Engineer: The nanobody covers a helical stretch and neighbouring strands on a UPF0033 domain-containing protein from unclassified Desulfobacteraceae.

The target sequence is: MKRLEDAEKKSDRVLDLRGWSCPWCILKAKSLLLRMSKGQILEVLSTDPEAQINFPLILKKSKDRVIKVEQHKEYFHLFLLRG

The starting nanobody, numbered sequentially rather than by an antibody scheme, is: QVQLQESGGGLVQAGGSLRLSCAASGSISDFVLIDWDRQAPGKQRELVATISQFGYTRYADSVKGRFTISRDNAKNTVYLQMNSLKPEDTAVYYCNAISSSPRNPGADYWGQGTQVTVSS

Analyst: The target's helical part includes E50, I53, P56 and K60, and its strands carry I67, V69 and Q71. Every structure and binding outcome here is computed, not measured.

Engineer: What about L to F at binder position 33 with S to N at 99? L33 in CDR1 rests against target I53, P56 and L57, while S99 in CDR3 grazes V66.

Analyst: The pair is predicted to be severely damaging, and no reliable pose emerges. Phenylalanine may be too bulky for that hydrophobic patch, but either mutation could be responsible.

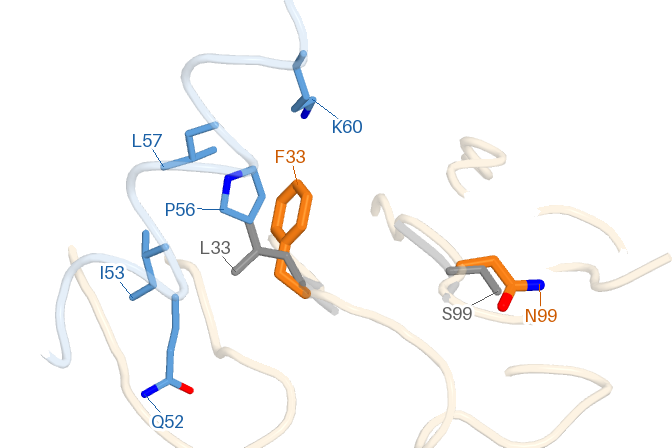
L to F at 33, from the variant with S to N at 99, near target I53, P56 and L57, with old side chains gray, new ones orange and target residues blue. The close-ups each come from a single predicted structure, whose polar contacts are dashed; a bond that most other predictions lack is treated as absent in the text.

Engineer: Binder S52 in CDR2 lies against target Q52 and hydrogen-bonds to it. What does S to E at position 52 do?

Analyst: Computed binding goes down sharply, with no dependable placement. Glutamate may be too long here, and its charge could clash with target E50.

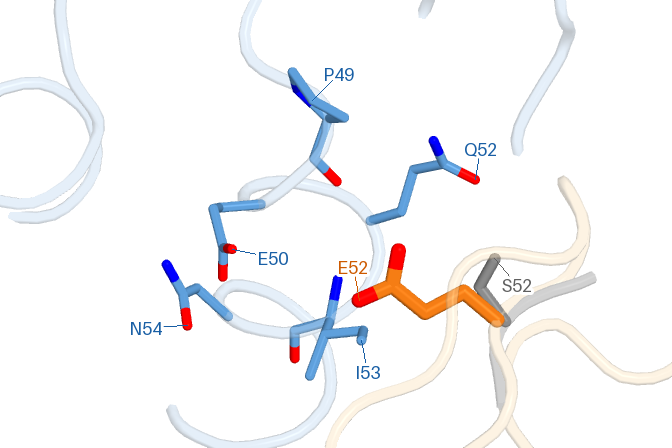
S to E at 52, overlaid on the earlier pose, near target E50, Q52 and I53.

Engineer: And S to Q at position 52, replacing that same hydrogen-bonding serine?

Analyst: It too is predicted to impair binding greatly, leaving the pose uncertain. Glutamine is neutral, so size is a likelier shared cause than charge.

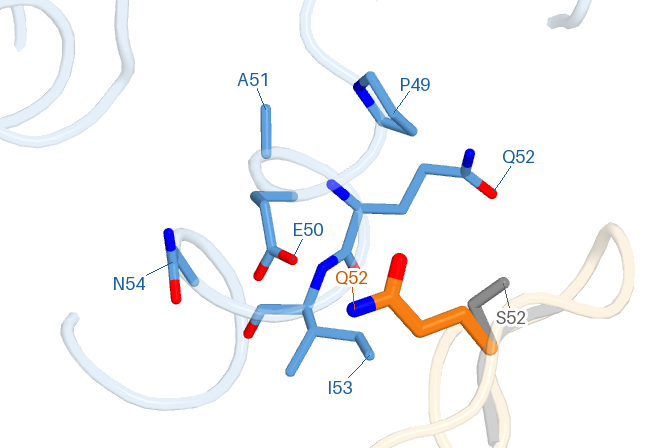
S to Q at 52, overlaid on the earlier pose, near target E50, Q52 and I53.

Engineer: Binder S100 in CDR3 only brushes target I67 and K68. How does S to R at position 100 fare?

Analyst: It is predicted to be highly damaging, and the complex has no trustworthy pose. A long, positive side chain may be hard to fit beside K68.

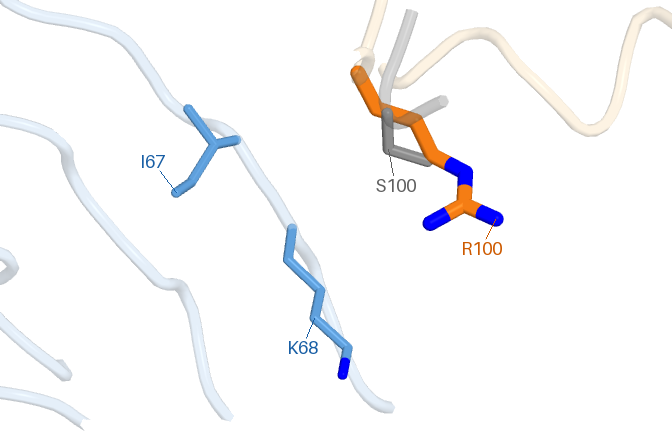
S to R at 100, near target I67 and K68.

Engineer: Take F to N at position 54 with S to L at 100. Binder F54 in CDR2 leans on target V69 and Q71, and S100 skims I67 and K68.

Analyst: Computed binding falls steeply, again without a credible pose. Asparagine gives up hydrophobic surface and leucine may crowd the loop, but their effects can't be separated.

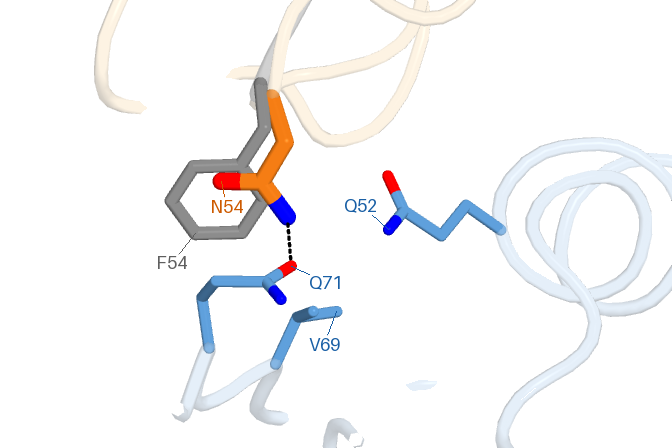
F to N at 54, near target Q52, V69 and Q71.

Engineer: What about S to T at position 100, with its light touch on target I67 and K68?

Analyst: This is predicted to be tolerated, with little change, so the starting design stays. Threonine settles against I67, probably fitting because it adds only a methyl group.

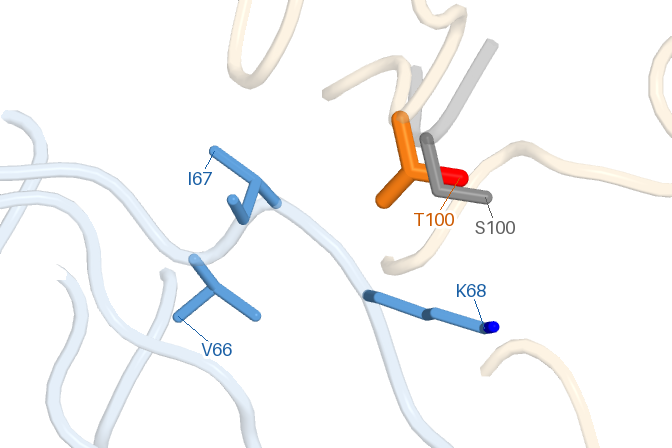
S to T at 100, near target V66, I67 and K68.

Engineer: Consider F to L at position 54 and P to R at 102. Binder F54 contacts target V69 and Q71; P102 in CDR3 has no consistent partner.

Analyst: Together they are predicted to improve binding, making this the best design so far. L54 keeps those contacts and adds target Q52 and F76, while R102 reaches I41 and I67. Binder D108 replaces D35 in the salt bridge to target K60, and binder I98 and P105 come off P56 and I67, respectively. Leucine may nestle better and arginine extend the interface, though neither earns the credit alone.

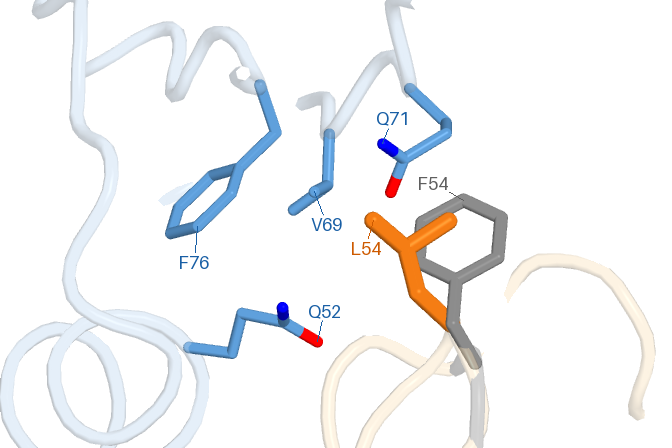
F to L at 54, near target Q52, V69, Q71 and F76.

Engineer: Binder R58 in CDR2 salt-bridges target E50, lies against I53 and hydrogen-bonds to N54. What happens with R to K at position 58?

Analyst: Computed binding goes down. Lysine keeps the E50 bridge and I53 contact but loses the bond to N54. Arginine's branched tip can probably serve both polar partners at once.

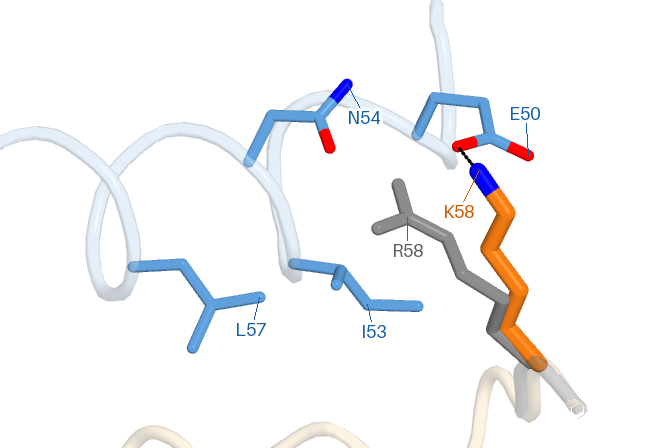
R to K at 58, near target E50, I53 and N54.

Engineer: Binder D35 now just grazes target L57. What of D to T at position 35?

Analyst: It is predicted to be advantageous and is carried forward. T35 has no lasting target contact, but binder I98 returns to P56. Removing a charge left without its partner beside hydrophobic L57 may be what helps.

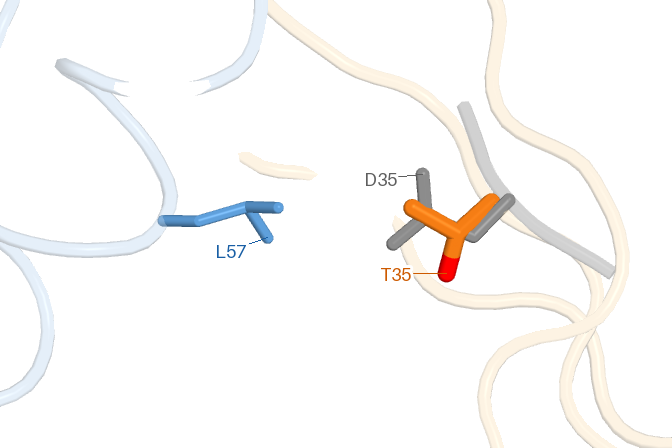
D to T at 35, near target L57.

Engineer: Binder Y56 in CDR2 now covers target P49, E50 and I53, hydrogen-bonding to E50. How about Y to R at position 56?

Analyst: That is predicted to impair binding. Arginine salt-bridges E50 and touches P49, Q52 and I53, but the flat ring presumably suits this surface better, especially as binder R58 already pairs with E50.

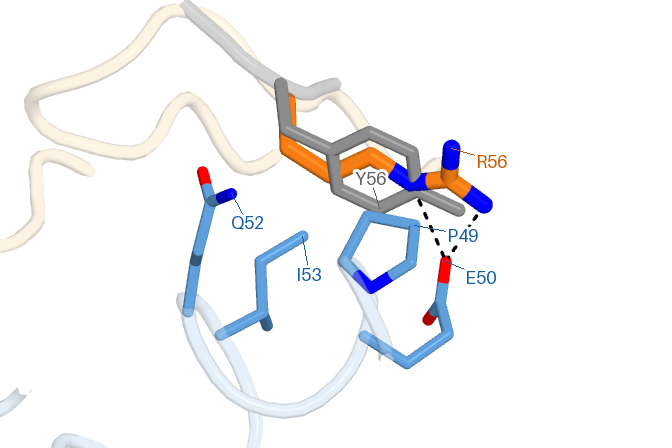
Y to R at 56, near target P49, E50, Q52 and I53.

Engineer: And Q to N at position 53, where the CDR2 glutamine brushes target V69?

Analyst: Computed binding drops. Asparagine brushes V69 too, so the contacts don't explain the loss.

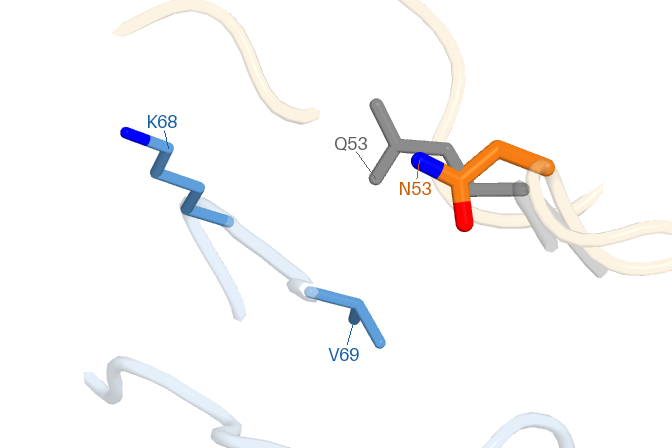
Q to N at 53, near target K68 and V69.

Engineer: Binder V32 in CDR1 now sits against target P56 and V66. What does V to I at position 32 do?

Analyst: Computed binding goes up, and this becomes the best design so far. Isoleucine keeps both contacts and adds I67 and K68, while binder S100 shifts from I67 to R65. The extra carbon likely fills space between helix and strand.

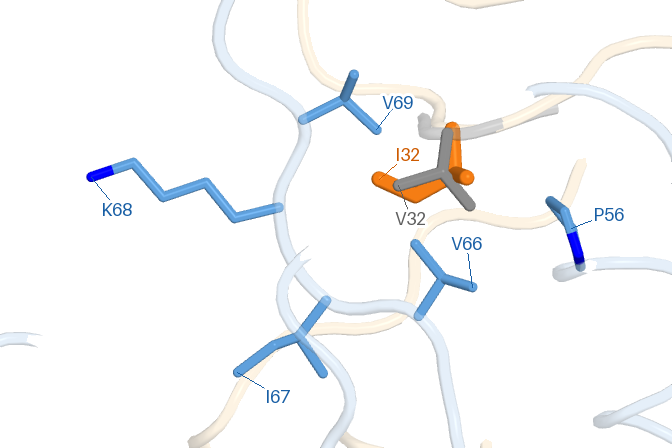
V to I at 32, near target P56, V66, I67 and K68.

Engineer: With binder S100 now against target R65, how does S to R at position 100 fare?

Analyst: The mutation is predicted to be severely damaging here too. Arginine touches I67 instead of R65. Its bulk and charge probably sit badly near the target's positive R65 and K68.

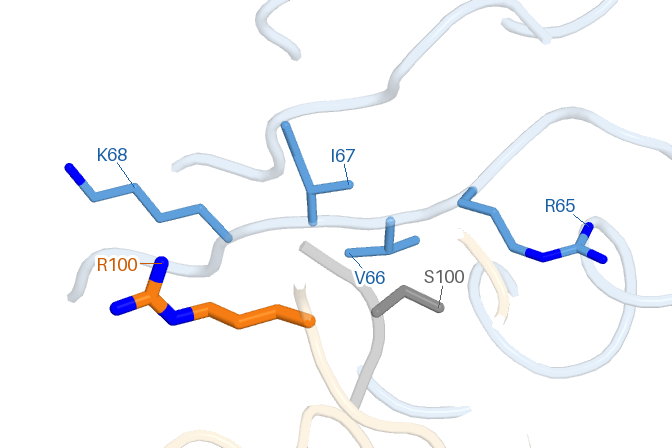
S to R at 100, near target R65, I67 and K68.

Engineer: Binder S101 in CDR3 skims target I67 and L81. What about S to D at position 101?

Analyst: It is predicted to impair binding. Aspartate finds no stable partner. Binder P105 gains contact with R65, but S100 loses it and I32 leaves I67. A charge beside hydrophobic residues may displace the loop.

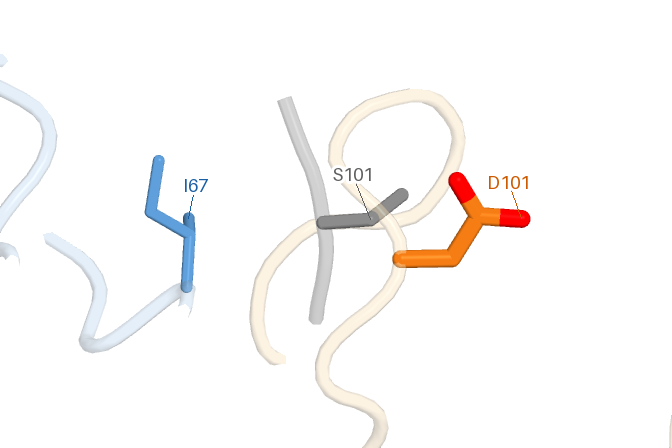
S to D at 101, near target I67.

Engineer: Binder T57 in CDR2 has only a faint contact with target I53. And T to M at position 57?

Analyst: It is predicted to be tolerated, with binding about level, and is not kept. Binder I32 picks up V69, but methionine remains marginal to I53, probably pointing away from the interface.

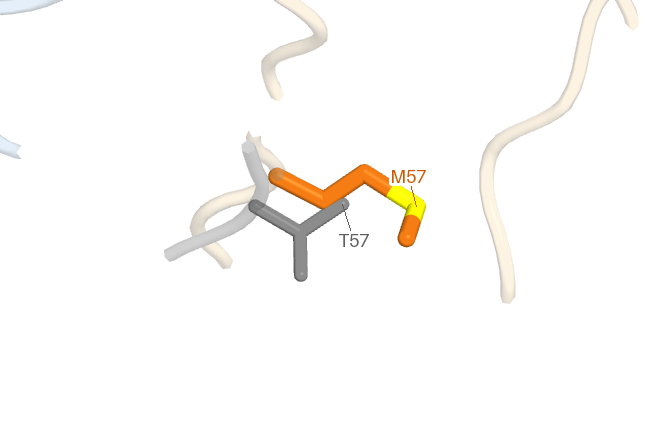
T to M at 57, with no target residue close enough to draw.

Engineer: Take I to V at position 32 with L to F at 54. Binder I32 touches target P56, V66, I67 and K68; L54 touches Q52, V69, Q71 and F76.

Analyst: Restoring both starting residues is predicted to be damaging. V32 loses I67 and K68, F54 loses Q52 and F76, and binder Y56 trades E50 and I53 for Q52. This fits isoleucine's earlier advantage, but leaves position 54's share unresolved.

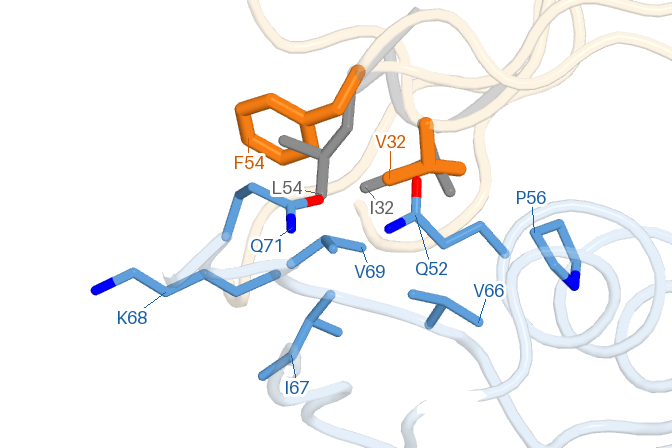
I to V at 32 and L to F at 54, near target Q52, P56, I67, K68 and Q71.

Engineer: What about I to L at position 32 with S to A at 101? Binder I32 spans target P56 and V66 to K68, and S101 grazes I67 and L81.

Analyst: Computed binding declines. L32 keeps only P56 and V66, and A101 meets R65. Binder I98, S100 and R102 lose P56, R65 and I41, respectively. Leucine's different branching may fit less well, though alanine could also disturb CDR3.

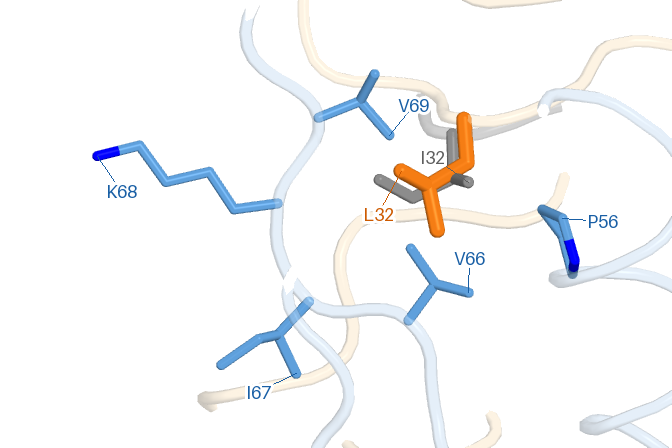
I to L at 32, near target P56, V66, I67 and K68.

Engineer: Which design is best overall?

Analyst: The one carrying V to I at 32, D to T at 35, F to L at 54 and P to R at 102. Its interface is confidently modelled, and its predicted binding is far better than the start's.

Its sequence is: QVQLQESGGGLVQAGGSLRLSCAASGSISDFILITWDRQAPGKQRELVATISQLGYTRYADSVKGRFTISRDNAKNTVYLQMNSLKPEDTAVYYCNAISSSRRNPGADYWGQGTQVTVSS

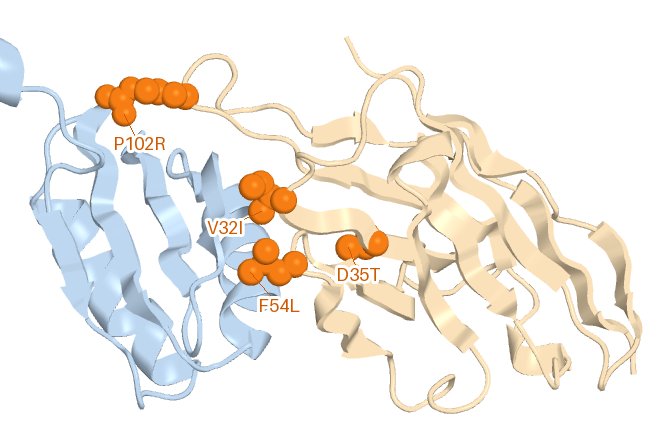
The final complex, with the target pale blue, the binder pale orange and side chains differing from the start as orange spheres.

Engineer: What does this target want from a binder?

Analyst: The predictions favor a hydrophobic centre: binder I32 spanning target P56 and the V66 to K68 strand, L33 against I53, P56 and L57, and I98 against P56 and K60. L54 covers V69 and F76, though its benefit is never isolated.

Around that, they favor a small serine at 52 bonding to target Q52, tyrosine at 56 bonding to E50, and arginine at 58 holding E50 and N54. In CDR3, binder D108 pairs with target K60, R102 bonds to the G39 backbone, and P105 makes a backbone bond to R65.

They favor keeping position 100 small, 35 uncharged and 53 as glutamine. The changes to avoid are long side chains at 52, arginine at 56 or 100, lysine at 58 and aspartate at 101.